# Editing a nanobody against a RelE/StbE family toxin

The target was a bacterial mRNA interferase toxin of the RelE/StbE family, from a type II toxin-antitoxin system. The binding site spanned its N-terminal strand, the end of a helix with the following loop, and a neighbouring hairpin.

Target sequence: MSYQYKPTKKFWAQFRALPAAQQASTRAKLRIFKVDPFDQRLRTHKIHHLSAIFKRTVHAVVIEGDLRAAFFIEGDTVVSFAIGTHDIYKR

Starting nanobody (VHH): QVQLVESGGGLVQAGGSLRLSCAASGITFSIYNMAWYRQDPGKQRALVARIFPSGATIYDDSVKGRFTISRDNAKNTVHLQMNSLKPEDTAVYYCNAGSLFLGVQYWGQGTQVTVSS

This is the structural model for those sequences.
């Protein structure tokens, strides 16, 4: 299998800690995300300081309000590694 | 019936250019991620470039600045413009169409690119 989505254990733990309504919103955005992580409805943008730290391009997807999911793409693997409010921008 | 048909490969001198084309049929092209992979003898296929439905692209570091992937949703085609070719670019190049949402991917049969020094 070449092209794949591999969210981290940390991402899933953070997702499960969200209120049910935010989990539902995240699932709705993941359907769009799996078609295209750069779909305009996701308002995907680069997180410059995390990109510098990880030495690769790190993006955020807007779920709703202040809720964001962070991801990167490495070759043919799409990796979501964090979900939360402003805390996803912190180390 | 899904078909991906590559063309544009061949023999070229180092420093030269080639344009690979892939014509897709049997899919709703506009919702697929399109990509070019390469395969060296005895190795697994490796991503060269990918283009998303939005037009966003990713490139392998070794081809950044030299290769450009593009798509034409009206013609159901994807292209790889290969400039400043090096002998190390010699490989079989495969067109790939994929969707994580649909859980599918498809491969072309490949086109040989040979770069002579």
């Amino acid at each position: 299998m070449s092209y794949q989505y591999k969210p981290t254990k940390k991402f899933w733990a953070q997702f499960r800690a969200l209120p049910a309504a935010q989990q539902a919103s995240t699932r709705a955005k993941l359907r769009i995300f799996k078609v295209d992580p750069f779909d305009q409805r996701l308002r995907t943008h680069k997180i410059h300081h995390l990109s510098a730290i990880f030495k690769r391009t790190v993006h955020a997807v807007v779920i709703e309000g202040d809720l964001r999911a962070a991801f990167f793409i490495e070759g043919d693997t799409v990796v979501s590694f964090a979900i939360g409010t402003h805390d996803i921008y912190k180390r | 019936q899904v078909q991906l048909v590559e063309s544009g490969g061949g023999l070229v001198q180092a420093g030269g250019s080639l344009r690979l084309s892939c014509a897709a049929s049997g899919i709703t092209f506009s919702i697929y991620n399109m990509a070019w992979y390469r395969q060296d003898p005895g190795k697994q296929r490796a991503l060269v470039a990918r283009i998303f439905p939005s037009g966003a692209t990713i490139y392998d570091d070794s081809v950044k600045g030299r290769f450009t992937i593009s798509r034409d949703n009206a013609k159901n085609t994807v292209h790889l413009q290969m400039n400043s070719l090096k002998p190390e670019d010699t490989a079989v190049y495969y067109c790939n169409a994929g969707s994580l949402f649909l859980g599918v991917q498809y491969w072309g049969q490949g086109t040989q690119v040979t770069v002579s020094s």

Numbering is sequential along each chain, not by an antibody scheme. All structures and outcomes were computed, with each edit's effect inferred from a predicted interface rather than measured.

## Variant 1: CDR3

With p.Ser99Asn, the starting design was predicted to be outperformed. Ser99 had no stable contact, whereas Asn99 grazed target Val35. Binder Leu100 gained a backbone hydrogen bond to target Lys34 and binder Phe52 reached target Tyr3, although binder Phe101 lost Lys34. The benefit may have come from how the loop sat. This became the current lead.

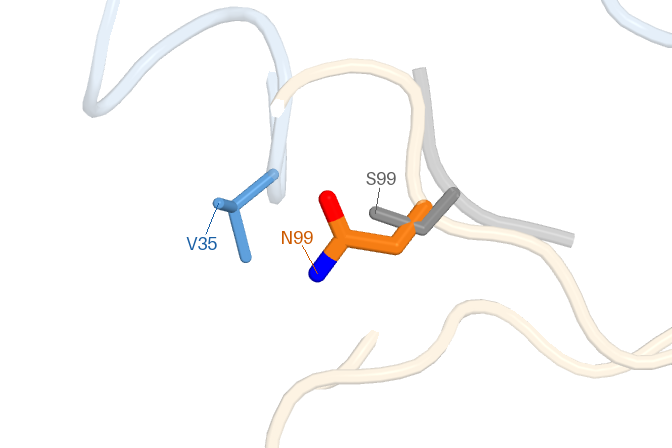
p.Ser99Asn beside target Val35, with the old side chain gray, the new one orange and the target blue. Here and below, any dashes link polar atoms that lie close in one sampled model; the text counts only contacts that most of the models share.

## Variant 2: CDR2 and CDR3

For p.Ile58Gly with p.Leu100Trp, the modelled interface bound far worse. Gly58 gave up isoleucine's packing against target Ile73. Trp100 reached target Pro37, Asp76 and Val78 and made new hydrogen bonds, but lost Tyr5 and the backbone bond to Lys34. Either edit could have been responsible, and neither was kept.

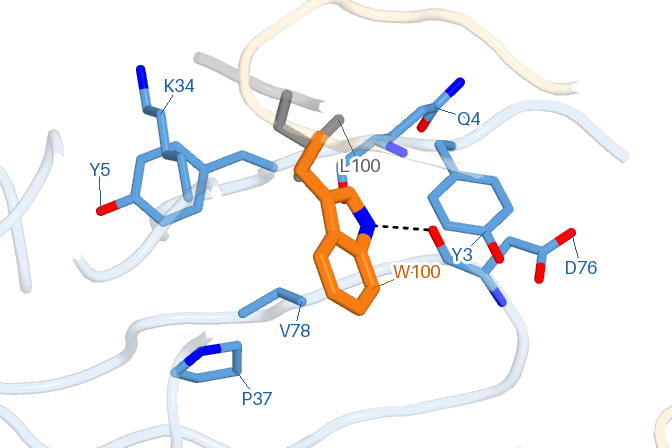
p.Leu100Trp among target Tyr3, Gln4, Tyr5, Lys34, Pro37, Asp76 and Val78.

## Variant 3: CDR3

The p.Phe101Trp variant was predicted to bind much less tightly than the current lead. Phe101 had rested on Arg31 and Val35 of the target helix, while Trp101 traded Val35 for Lys34. The larger ring probably fitted this surface poorly.

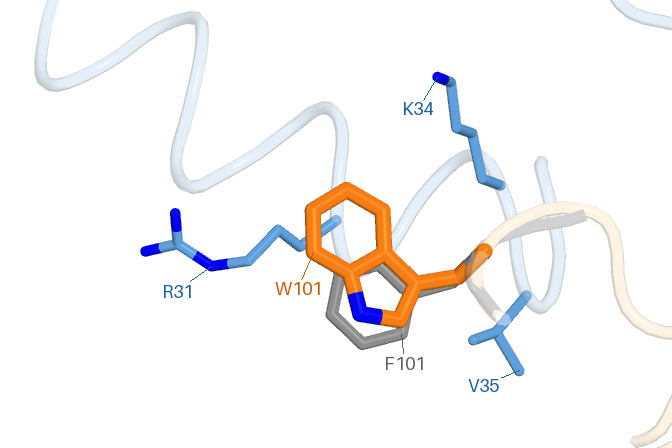
p.Phe101Trp with target Arg31, Lys34 and Val35.

## Variant 4: CDR3

p.Phe101Leu likely made a better binder, according to the prediction. Leucine kept the same target partners, Arg31 and Val35, so the contacts alone did not explain the gain. A smaller hydrophobic side chain may have settled more easily against the helix. This became the current lead.

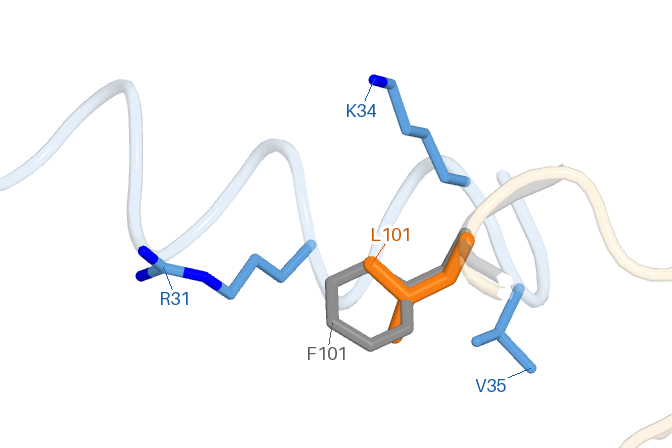
p.Phe101Leu with target Arg31, Lys34 and Val35.

## Variant 5: CDR2

Introduced together, p.Ser54Arg and p.Ala56Gly were a large setback for predicted binding. Ser54 had hydrogen-bonded to target Asp36 through both backbone and side chain, and both original residues had touched target Phe38. The variant could not be placed reliably, so any salt bridge from arginine remained speculation.

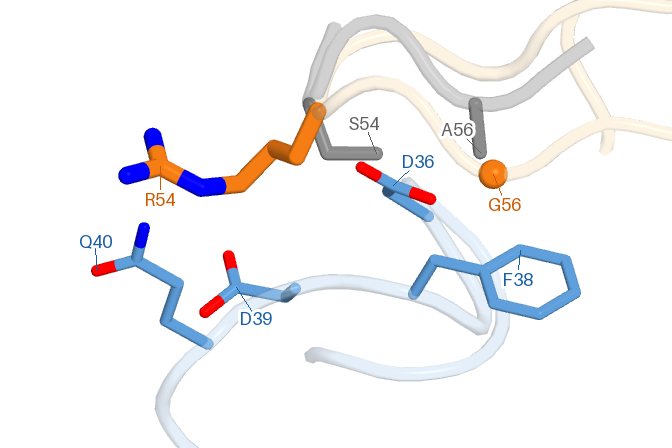
p.Ser54Arg and p.Ala56Gly near target Asp36, Phe38, Asp39 and Gln40.

## Variant 6: CDR2

Against p.Phe52Tyr with p.Ala56Thr, the current lead remained the better predicted binder. Tyr52 kept target Asp36, Pro37, Phe38 and Ile73 but lost Tyr3, and Thr56 still met Phe38. Target Asp76 also lost its hydrogen bond with binder Tyr37 and its salt bridge with binder Arg50. The added hydroxyls may have shifted the fit, but their effects could not be separated.

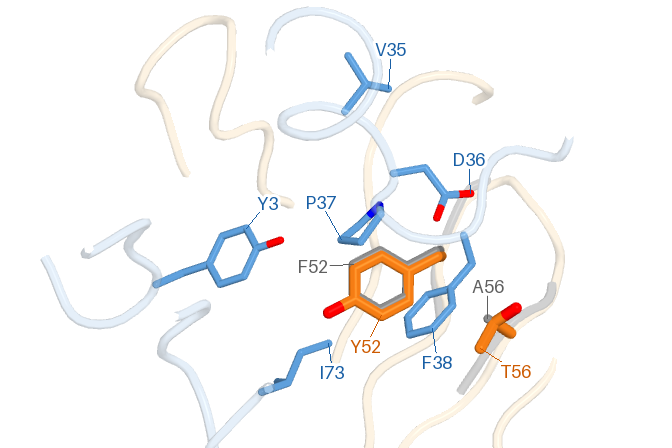
p.Phe52Tyr and p.Ala56Thr with target Tyr3, Val35 to Phe38, and Ile73.

## Variant 7: CDR2

For p.Ser54Asn, computed binding was far worse, and no dependable pose emerged. Asparagine can donate hydrogen bonds too, so serine's pairing with target Asp36 probably relied on its short reach as well as its polarity.

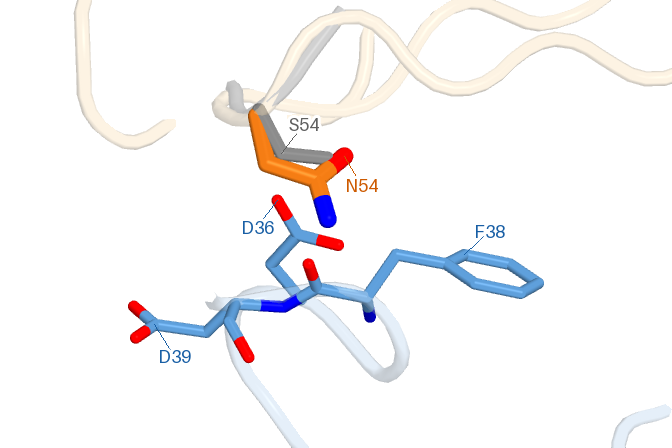
p.Ser54Asn laid onto the earlier pose, near target Asp36, Phe38 and Asp39.

## Variant 8: CDR3

The p.Leu100Arg variant was expected to bind much less tightly than the current lead. Leu100 had nestled among target Tyr3, Gln4, Tyr5 and Lys34. With arginine the placement became uncertain, plausibly because a long, charged side chain suited this partly aromatic pocket badly.

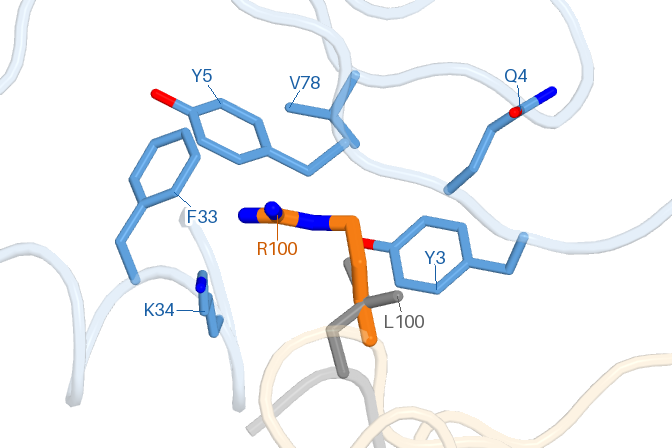
p.Leu100Arg laid onto the earlier pose, among target Tyr3, Gln4, Tyr5, Phe33, Lys34 and Val78.

## Variant 9: CDR2

p.Arg50Ile with p.Pro53Leu gave a poorer predicted binder. Ile50 lost arginine's salt bridge to target Asp76 and only brushed target Tyr3. Where proline had leaned on target Asp36, Leu53 made a backbone hydrogen bond to it and packed against Val35. Binder Phe52 also lost target Ile73. The new contacts apparently did not cover the losses.

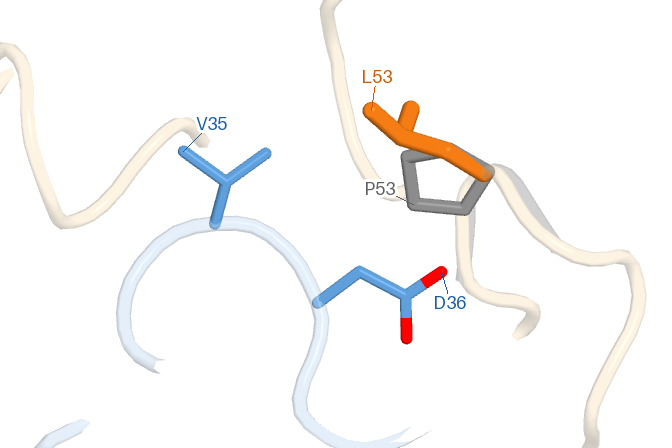
p.Pro53Leu beside target Val35 and Asp36.

## Variant 10: CDR2

p.Phe52Ala was a major setback for modelled binding. The ring had bridged target Tyr3, Asp36, Pro37, Phe38 and Ile73. A methyl group presumably left that largely hydrophobic patch unfilled, and no convincing complex was found.

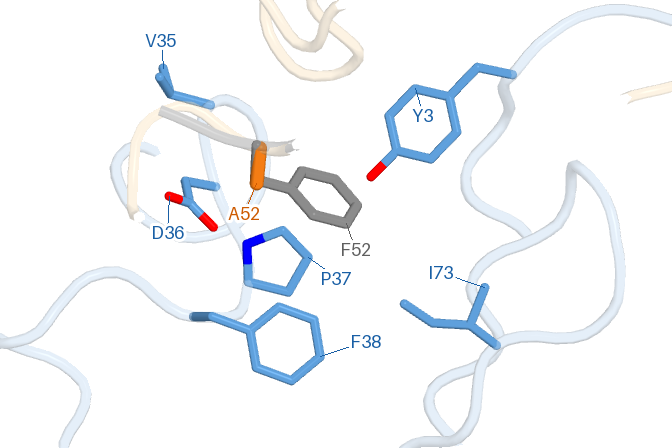
p.Phe52Ala laid onto the earlier pose, with target Tyr3, Val35 to Phe38, and Ile73.

## Variant 11: CDR2

Compared with p.Ser54Tyr, the current lead was by far the better predicted binder. The variant had no trustworthy pose. Like arginine and asparagine, tyrosine was probably too large to reproduce serine's close bonding to target Asp36.

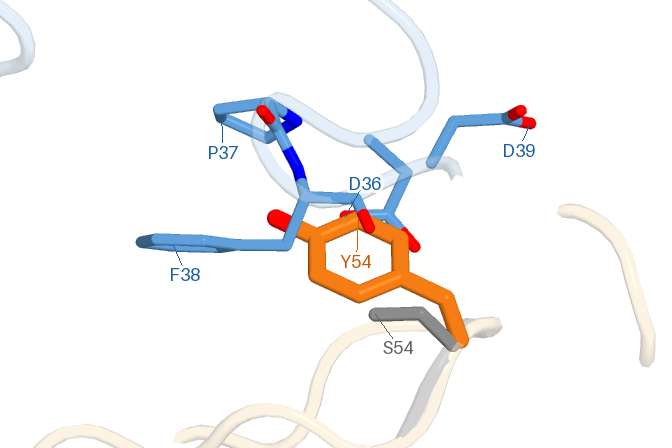
p.Ser54Tyr laid onto the earlier pose, near target Asp36 to Asp39.

## Variant 12: CDR1

For p.Ile31Ala with p.Asn33Glu, the interface was computed to bind far worse. Ile31 had only skimmed target Val35, while Asn33 had lain against target Tyr3. A charge beside that ring may have been costly, but with paired edits and an unresolved pose, the cause stayed open.

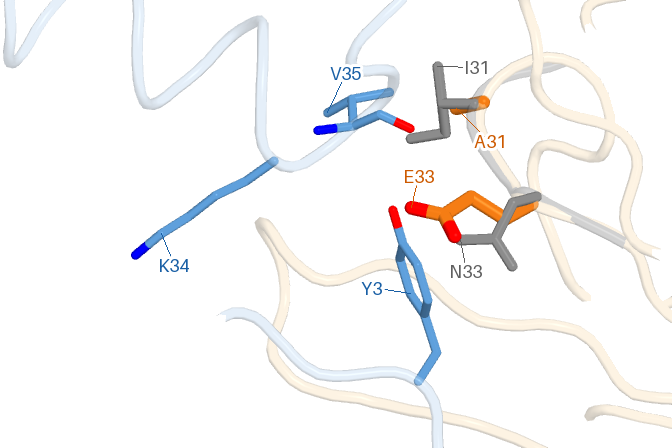
p.Ile31Ala and p.Asn33Glu laid onto the earlier pose, near target Tyr3, Lys34 and Val35.

## Variant 13: CDR3

The p.Leu100Glu variant was predicted to bind much less tightly than the current lead, and it could not be positioned with confidence. Both charges had now fared badly here, suggesting that the pocket by target Tyr3 and Tyr5 preferred a nonpolar occupant despite the nearby Lys34.

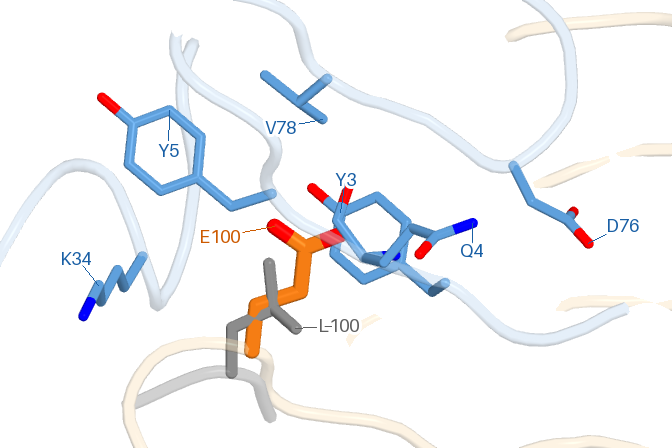
p.Leu100Glu laid onto the earlier pose, among target Tyr3, Gln4, Tyr5, Lys34, Asp76 and Val78.

## Variant 14: CDR1 and CDR2

p.Asn33Ser with p.Phe52Trp gave a better predicted binder. Trp52 kept target Asp36, Pro37, Phe38 and Ile73 and now hydrogen-bonded to Tyr3, which Ser33 touched more lightly than asparagine had. Binder Leu47 gained target Asp76 and binder Leu101 gained Lys34, while the Arg50 salt bridge and Ser54's contact with Phe38 disappeared. Serine may have made room for the indole, though neither edit was tested alone. The pair was carried forward as the current lead.

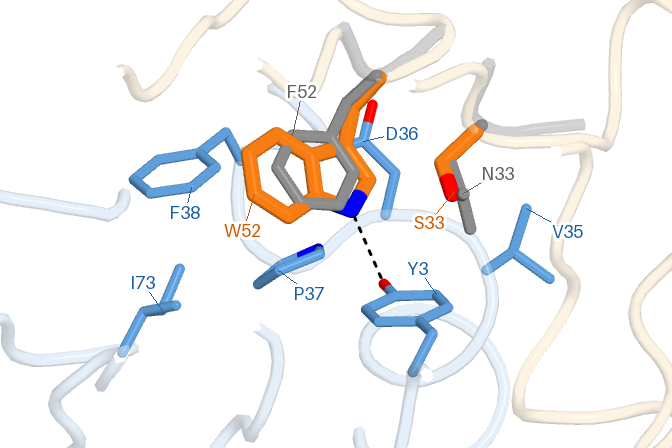
p.Asn33Ser and p.Phe52Trp with target Tyr3, Val35 to Phe38, and Ile73.

## Variant 15: CDR1

p.Ser33Leu was a setback for predicted binding. Leucine pressed more fully on target Tyr3, and binder Arg50 regained its salt bridge to target Asp76. However, binder Leu100 lost target Tyr5 and its backbone bond to Lys34. Extra bulk here may have nudged CDR3 out of place.

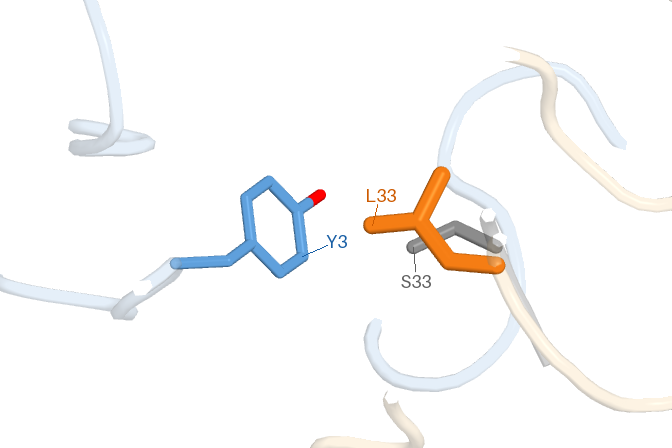
p.Ser33Leu against target Tyr3.

## Variant 16: CDR2

Against p.Trp52Glu, the current lead was expected to bind far better. No reliable pose remained. Glutamate probably could not replace the indole's packing on target Pro37, Phe38 and Ile73, and it may have been repelled by Asp36.

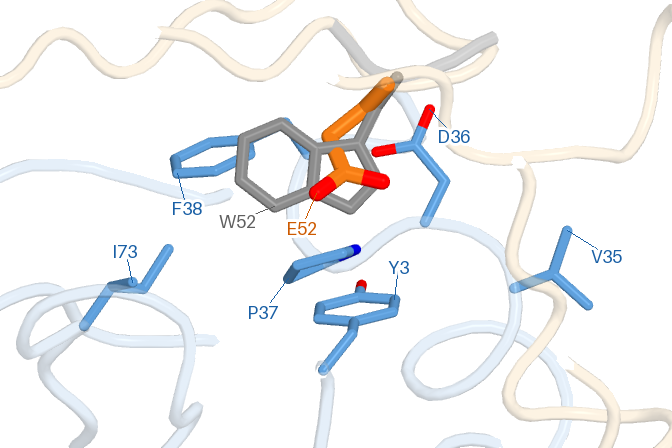
p.Trp52Glu laid onto the earlier pose, with target Tyr3, Val35 to Phe38, and Ile73.

## Variant 17: CDR3

For p.Gln105Arg, modelled binding was essentially unchanged. Glutamine's packing on target Ser2 gave way to a hydrogen bond with the backbone of target Tyr3, and binder Ser54 regained target Phe38. These changes brought no clear advantage, so the edit was not kept.

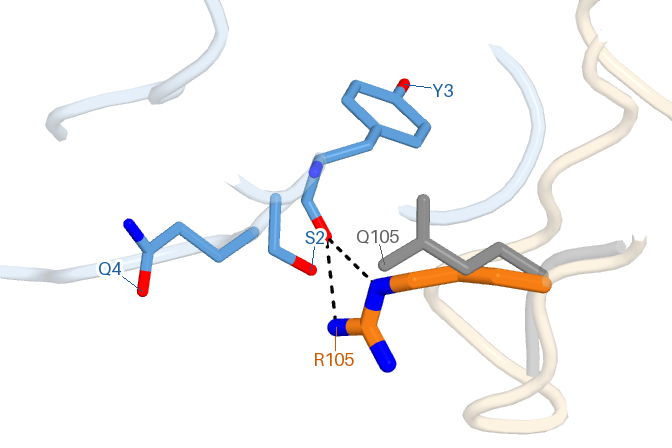
p.Gln105Arg near target Ser2, Tyr3 and Gln4.

## Variant 18: CDR3

The p.Gln105Tyr variant was predicted to bind about as tightly as the current lead. Tyrosine rested on target Ser2 just as glutamine had, suggesting a tolerant position at the interface edge. Gln105 stayed.

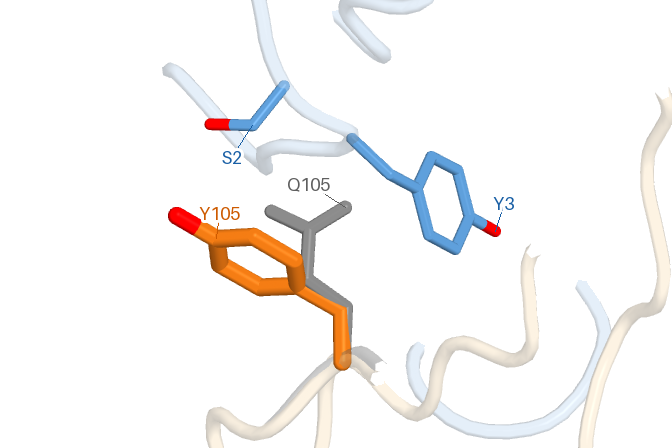
p.Gln105Tyr near target Ser2 and Tyr3.

## Variant 19: CDR2

p.Trp52Tyr with p.Ala56Asp gave a much poorer predicted binder, with no credible pose. The edits removed the indole that bonded to target Tyr3 and replaced the methyl against target Phe38 with a charge. Tyrosine at 52 had retained a pose in variant 6, which cast suspicion on aspartate, although the background differed.

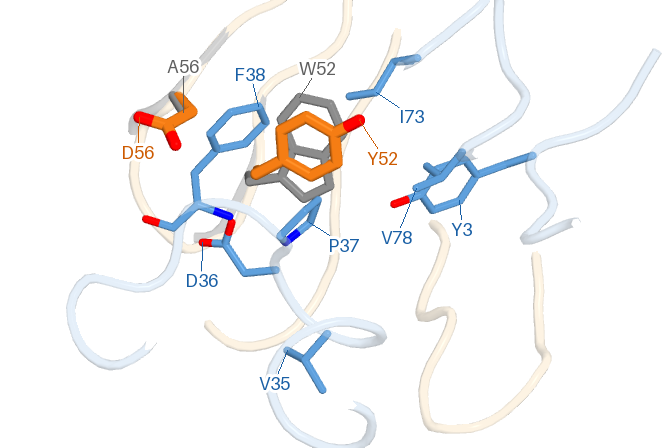
p.Trp52Tyr and p.Ala56Asp laid onto the earlier pose, with target Tyr3, Val35 to Phe38, Ile73 and Val78.

## The best design and what the target wants

Variant 14 was the best overall, carrying p.Asn33Ser, p.Phe52Trp, p.Ser99Asn and p.Phe101Leu. It had a confidently modelled interface and was predicted to bind far better than the start.

Final sequence: QVQLVESGGGLVQAGGSLRLSCAASGITFSIYSMAWYRQDPGKQRALVARIWPSGATIYDDSVKGRFTISRDNAKNTVHLQMNSLKPEDTAVYYCNAGNLLLGVQYWGQGTQVTVSS

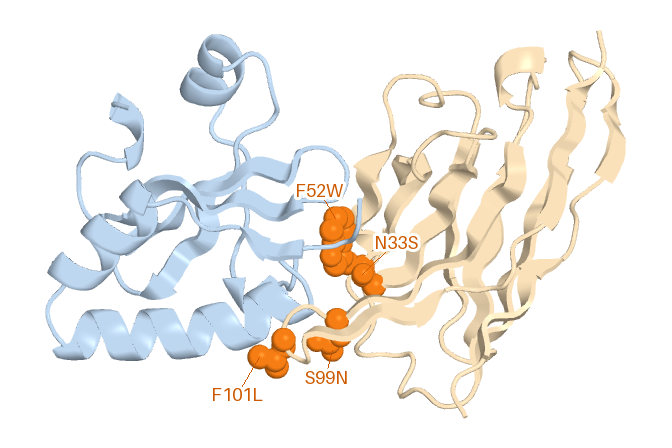
The final complex, with the target pale blue, the binder pale orange and the changed side chains as orange spheres.

The predictions favored an interface carried by binder positions 52, 54, 100 and 101. Position 52 wanted a large aromatic over target Pro37, Phe38 and Ile73, with the best result from tryptophan paired with a small Ser33. Position 54 wanted serine for close hydrogen bonding to target Asp36. Leucine suited both 100, between the target's N-terminal strand and Lys34, and 101, against target Arg31 and Val35. Asn99 helped, perhaps by positioning CDR3, while 105 tolerated both substitutions tried.

The predictions argued against alanine or glutamate at 52, anything larger at 54, either charge at 100, tryptophan at 101 and leucine at 33. Ile31, Arg50, Pro53, Ala56 and Ile58 changed only within paired edits that scored no gains, so keeping them was the cautious choice rather than a demonstrated need.